Swapping side chains on a nanobody against an HMA domain

The target is an HMA domain-containing protein from Actinomycetes: MAEQTFSVDGLRCAGCVETVTNALTALQRVNSVAVDLDADGPSTVRISADVELTREQVQAALSGSGDFSVVGQG

The starting nanobody, numbered sequentially along its chain: QVQLVESGGGSVQAGGSLRLSCAASGVTSSLYSMGWFRQAPGKQREFVAAIYFPSGRIYYADSVKGRFTITRDNAKNTMYLQMDSLKPEDTAVYYCNANGVDYSGRIYPYWGQGTQVTVSS

Computed backbone of the complex, before any changes:
């Protein structure tokens, strides 16, 4: 089970966490998601999936839910 | 293991109504949210509506706002989607989704098998 970490900008509130979580858990082969909100900078999003997700796949999922940008991955 | 069972799908003429149900069983941890996604032939699965249990917030896709209403029955872990003023473009397989949460805050998705909704003009 591989866990990937992404840095996501634009998460400002609890409602943003809800919508981001909803978008990411809807991706195929995702087993779990955790979001560590940082209102003053990029938030940390940790995704467990059966396949390696690309930065582009994560960005595409988030773009449908609001002004969220993947600015890094660990 | 959480199991989700959808019901209430079927065929209806445009302008009609349907009520979908989703019953969750096997819940051993807290539920974070329940909601609906739909997929029409040849399209990607799209968000329809969701209820988030800690916040009480309800979200709808713009395409269904004012026509669909999501509710829940906490006593039965059952969620409902009342669909009014149905249009042919609402034709899709509707999937129930539930997200569980563990004590560390990690979110785990579960999906139903889907129920067909067909709206004819």

However plausible they look, all the structures and binding effects here are predictions, not measurements.

Problem. How does the starting nanobody fare with Y59F/G105L, one swap in CDR2 and one in CDR3?

Solution. The calculation strongly disfavors the pair. Y59 lies against target E18 and hydrogen-bonds to it, while G105 only grazes target V33. Phenylalanine lacks the hydroxyl for that bond, and leucine adds bulk where there was no side chain. Either could matter, but the design yields no reliable pose to inspect.

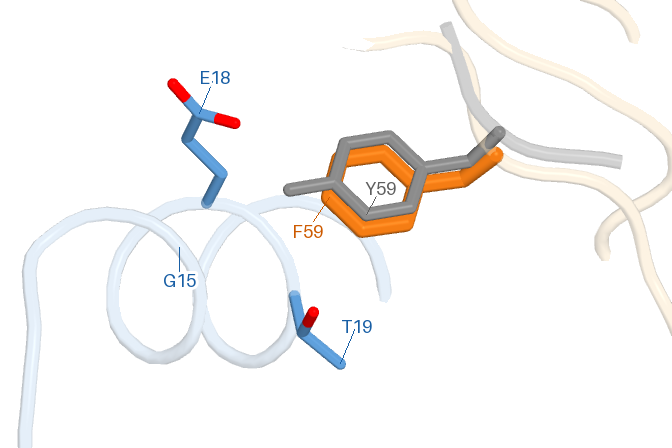
Y59F near target G15, E18 and T19, with the old side chain gray, the new one orange and target residues blue. These views use one predicted model apiece and draw its polar contacts as dashes; a bond that most other predictions lack is treated as absent in the text.

Problem. What happens with Y108S alone, in CDR3?

Solution. This swap is heavily disfavored. The ring of Y108 rests on S32, in a target strand. Serine keeps a hydroxyl but covers far less surface, which suggests that the ring matters, although the new complex cannot be modelled with confidence.

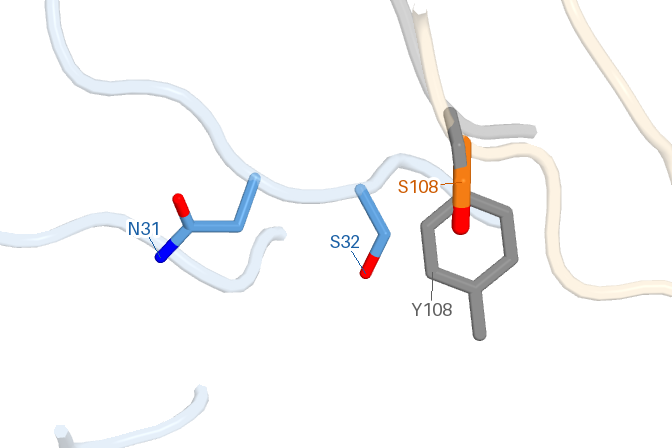
Y108S beside target N31 and S32.

Problem. What does Y32R do in CDR1?

Solution. It is also strongly disfavored by the calculation. Y32 leans on T21 of the target helix. A flexible, charged arginine may be a poor substitute for a flat ring against threonine's methyl group, but no dependable pose is available to check this.

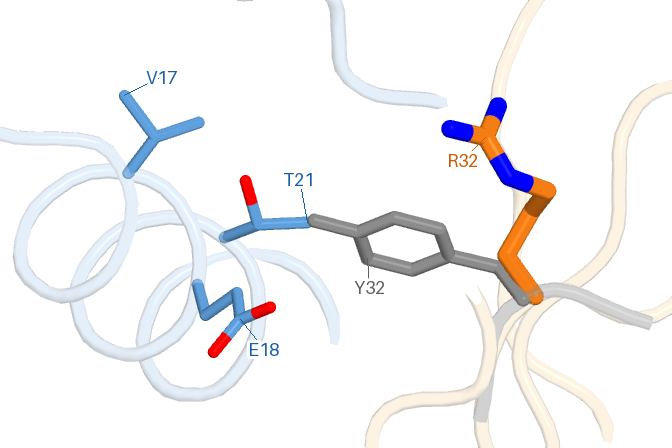
Y32R, laid onto the earlier pose, near target V17, E18 and T21.

Problem. How about Y52S/Y59Q/I107R, spanning CDR2 and CDR3?

Solution. The calculation disfavors this design by a wide margin. Both tyrosines pack against target E18, with Y52 hydrogen-bonding to its backbone and Y59 to its side chain. I107 touches target T21 and T25 and makes a backbone-to-backbone hydrogen bond with target V33. Removing the rings and adding a charge disturbs much at once, and with the pose uncertain, no single swap can be blamed.

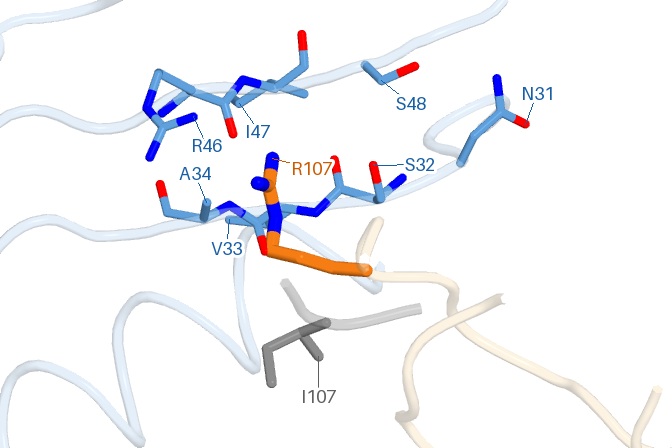
I107R, laid onto the earlier pose, near target S32, V33, A34 and R46.

Problem. Where does N97T/R106S, within CDR3, leave the design?

Solution. It is sharply disfavored. N97 hardly reaches target N22. R106, though close to the like charge of target R46, forms a salt bridge with target E3, hydrogen-bonds to S32 and packs on S32 and A34. Serine can neither span that distance nor pair with the acid. That is a plausible cause, though N97T comes along and no trustworthy pose emerges.

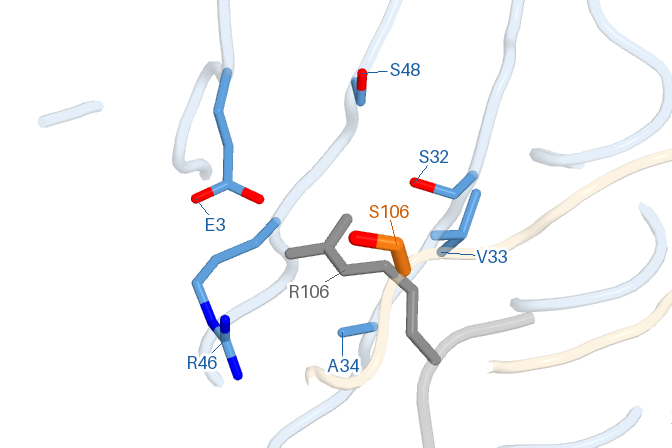
R106S, laid onto the earlier pose, near target E3, S32, A34 and R46.

Problem. What follows from R57L/Y108G, in CDR2 and CDR3?

Solution. Here too the calculation strongly disfavors the result. Leucine cannot replace the salt bridge from R57 to target E18, and glycine gives up the ring that covers target S32. The pose is unresolved. Since shrinking Y108 is already costly alone, this design says little about R57 itself.

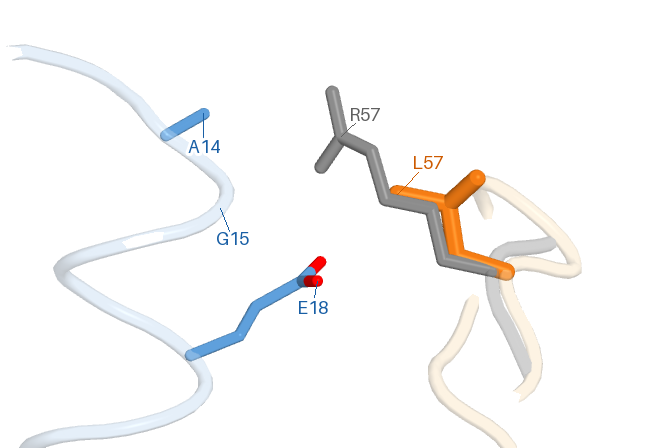
R57L, laid onto the earlier pose, near target A14, G15 and E18.

Problem. What is the effect of N99L in CDR3?

Solution. The swap is favored by the calculation, and this design becomes the running best. Asparagine merely brushes T25 on the target helix, whereas leucine packs against it. The two side chains are similar in size, so the gain probably comes from offering threonine's methyl group a nonpolar partner.

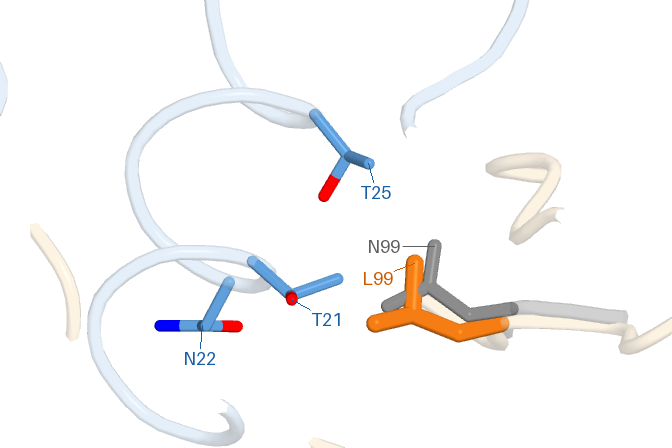
N99L beside target T21, N22 and T25.

Problem. With that leucine in place, how does L99I compare?

Solution. The calculation disfavors it heavily. The packing of L99 on target T25 gives way to a complex that cannot be placed reliably. Isoleucine is just as hydrophobic but branches closer to the backbone, so shape appears to count here as well.

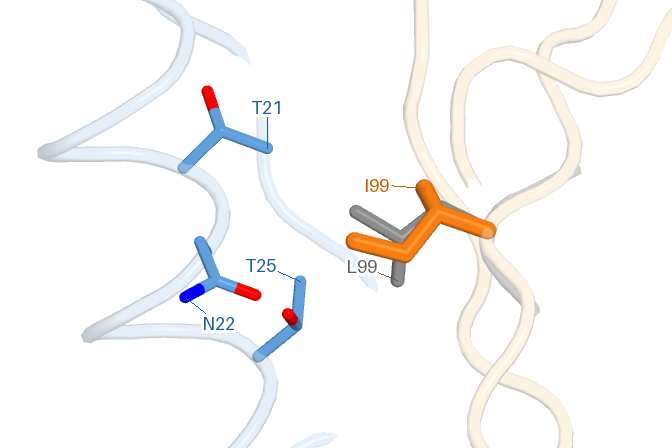
L99I beside target T21, N22 and T25.

Problem. What comes of S29D/M34H/L99N, two CDR1 swaps and a return to asparagine in CDR3?

Solution. The combination is strongly disfavored. Binder positions 29 and 34 have no lasting target contact before or after, and N99 again only skims target T25. Y32 gains packing on target E18 and Y52 on target N22, but F37 leaves N22, and E18 loses its backbone bond to Y52 and its salt bridge with R57. Losing leucine likely contributes, and the CDR1 swaps may act indirectly.

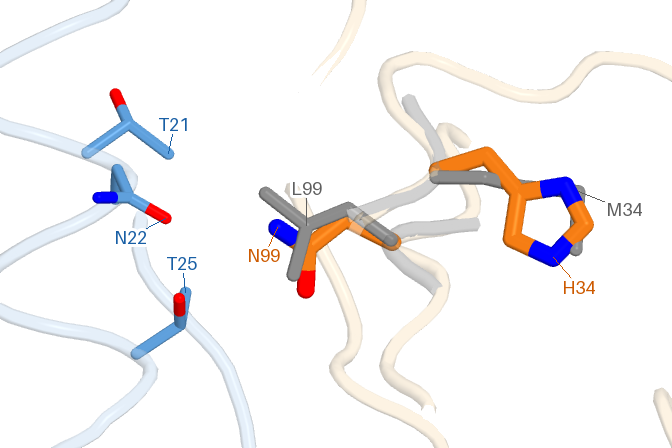
L99N and M34H, with target T21, N22 and T25.

Problem. How does the running best respond to P54V/Y59E in CDR2?

Solution. The calculation favors the pair, which joins N99L in the running best. Position 54 has no steady contact as either residue. E59 gives up tyrosine's hydrogen bond to target E18 and its packing on E18 and T19, and hydrogen-bonds to T19 instead.

Nearby, R57 gains a bond to the target's G15 backbone, Y32 packs on E18 and Y52 on N22, while F47 leaves N22 and Y52 loses its bond to the E18 backbone. The loop seems to resettle along the helix, and neither swap can claim the credit alone.

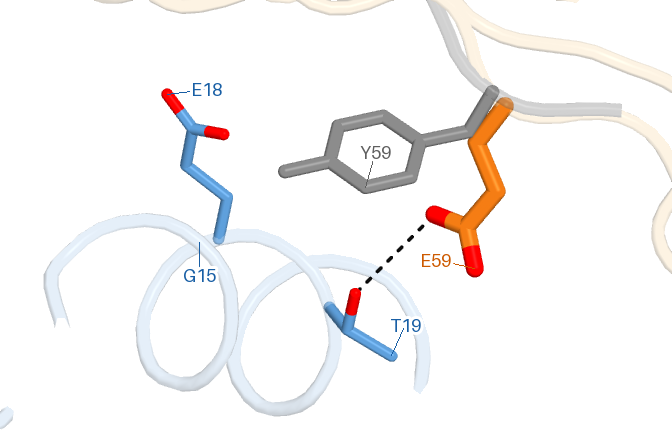
Y59E near target G15, E18 and T19.

Problem. What about M34N/Y52F/G100I, one swap in each CDR?

Solution. This design is favored, and all three swaps carry forward into the running best. F52 packs on target E18 and N22 just as tyrosine does, and the hydroxyl it sheds has already lost its bond to the target. Positions 34 and 100 still make no consistent contact. Yet the backbones of V54 and S55 now hydrogen-bond to E18, and L99 also reaches target T21. A closer fit may explain the gain, but its source is not isolated.

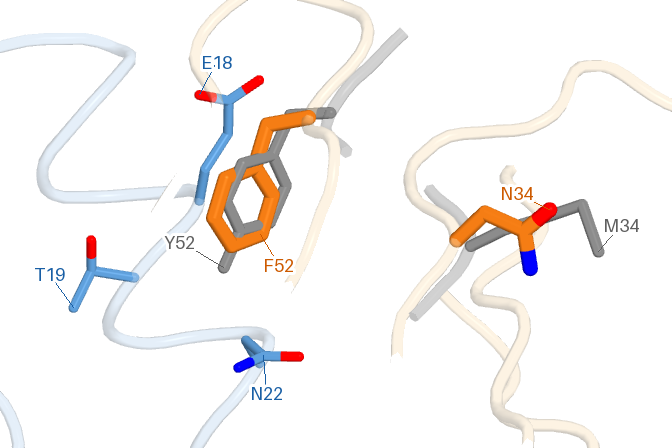
Y52F and M34N, with target E18, T19 and N22.

Problem. How does Y32L/G105E/R106P, in CDR1 and CDR3, turn out?

Solution. It is disfavored by a large margin. L32 keeps target E18 but loses T21, and E105 only grazes target R46. P106 packs on target S32 and A34, but lacks arginine's salt bridge to E3 and hydrogen bond to S32. R57 also lets go of target G15. New contacts elsewhere, including P109 on target N31, apparently do not make up for these losses.

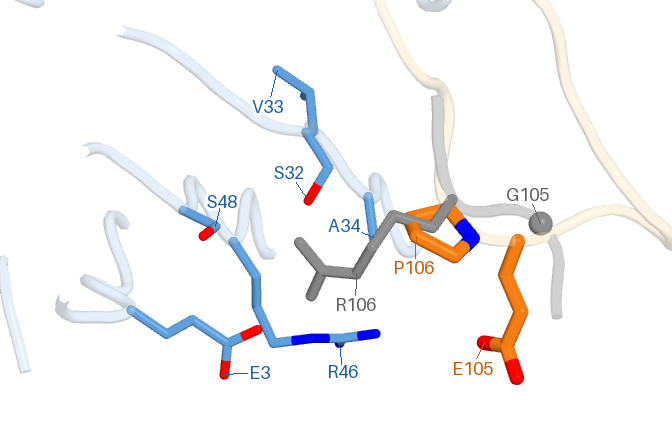
R106P and G105E near target E3, S32, A34 and R46.

Problem. What does F52K, a single swap in CDR2, bring?

Solution. The calculation strongly disfavors it. Lysine might seem a natural partner for target E18, but it only packs there, forming no salt bridge, and loses the ring's contact with target N22. The pose shifts, R57 leaves target G15, and framework R45 loses its bond to the target's A26 backbone. A broad ring seems to suit this spot better than a positive charge.

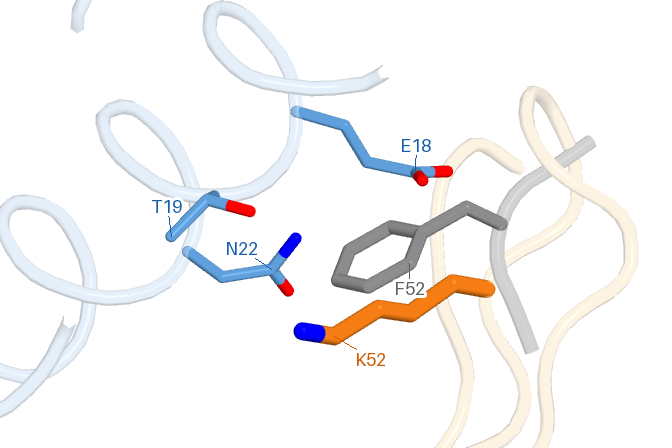
F52K beside target E18, T19 and N22.

Problem. What is the verdict on L99G/I107R in CDR3?

Solution. The pair is heavily disfavored. G99 abandons the packing on target T21 and T25, whereas R107 retains both isoleucine's contact with T21 and its backbone bond to target V33. Y32 also comes off target E18, and R57 stops packing on G15. The missing leucine is the likelier cause, though the added charge may share the blame.

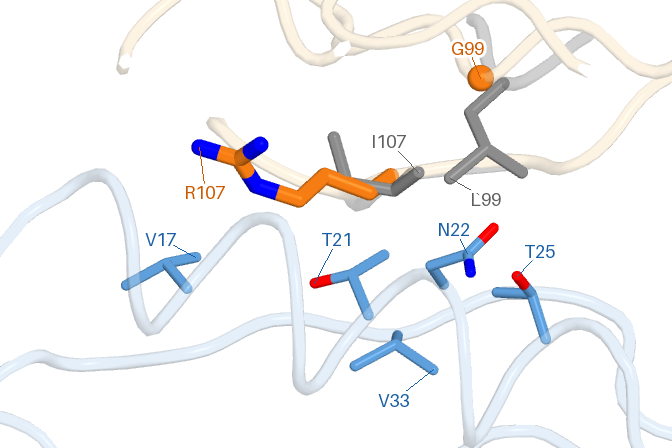
I107R and L99G near target T21, T25 and V33.

Problem. How does E59H/I107L, in CDR2 and CDR3, measure up?

Solution. The calculation is essentially indifferent, so the running best stays. H59 trades the hydrogen bond to target T19 for bonding and packing with E18. L107 keeps the backbone bond to target V33 but leaves T21. Y32 and V54 lose contacts with the helix, while framework F37, Q39 and R45 gain contacts with target T25, Q28 and L27, respectively. The changes appear to cancel.

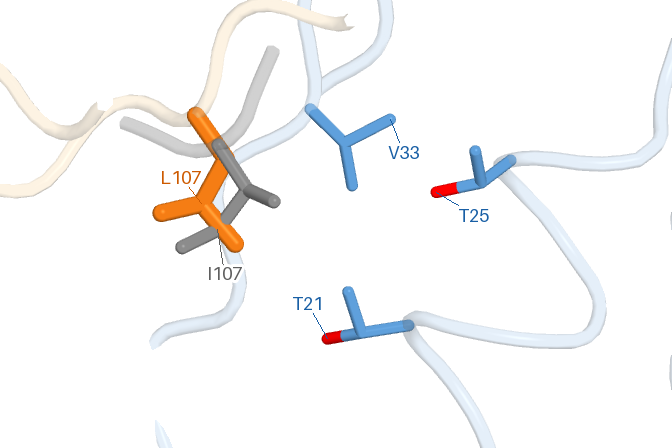
I107L near target T21, T25 and V33.

Problem. What happens with F52L in CDR2?

Solution. Leucine is strongly disfavored by the calculation. It still packs on target E18 but misses N22, and R57 loses its packing on target G15 and its salt bridge with E18. As lysine also misses N22, the likely requirement is a ring wide enough to cover successive turns of the helix.

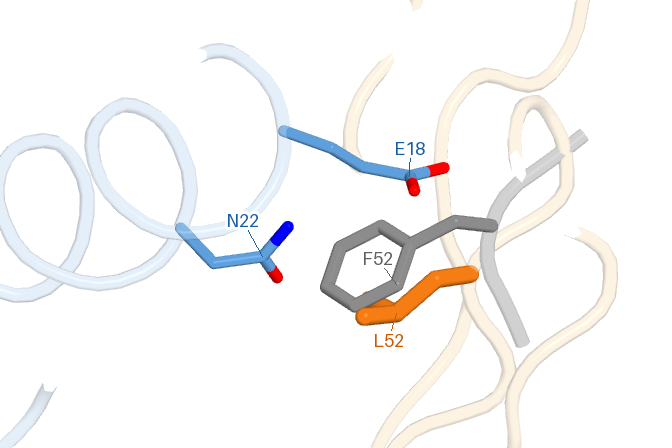
F52L beside target E18 and N22.

The best design overall carries M34N/Y52F/P54V/Y59E/N99L/G100I. The calculation favors it strongly over the start and models its interface with confidence.

Its sequence is: QVQLVESGGGSVQAGGSLRLSCAASGVTSSLYSNGWFRQAPGKQREFVAAIFFVSGRIEYADSVKGRFTITRDNAKNTMYLQMDSLKPEDTAVYYCNALIVDYSGRIYPYWGQGTQVTVSS

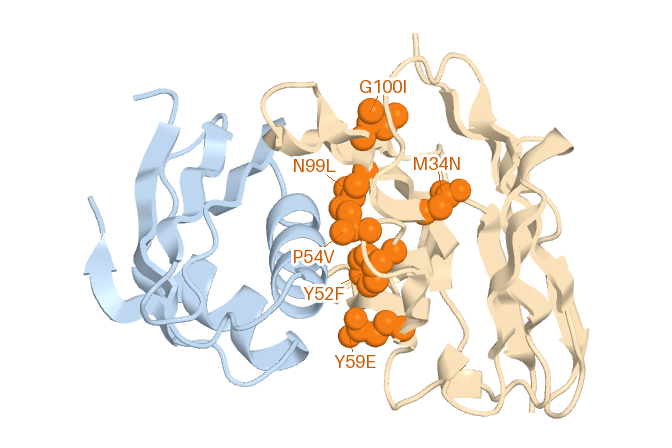
The whole final complex, with the target pale blue, the binder pale orange and the side chains that differ from the start as orange spheres.

What does this target want from a binder? Along its helix, the predictions favor aromatic and nonpolar cover: a ring at binder position 52 across E18 and N22, tyrosine at 32 on E18 and T21, and leucine at 99 on T21 and T25. Framework F37, F47 and W111 extend that cover over N22 and A26.

Around target G15, E18 and T19, the favored design is polar. R57 supplies the salt bridge to E18, S55 and the backbone of V54 add hydrogen bonds to it, and E59 bonds to T19. Position 59 seems to allow some choice, since a design with histidine fares about as well.

On the target's strands, the predictions favor keeping R106 for E3 and S32, the ring of Y108 on S32, and the backbone bond from position 107 to V33, which survives different side chains. They argue against lysine or leucine at 52, isoleucine at 99, arginine at 32 and serine at 108. Designs that remove R106 or reduce position 99 to glycine also fare poorly, although those swaps are only tested alongside others.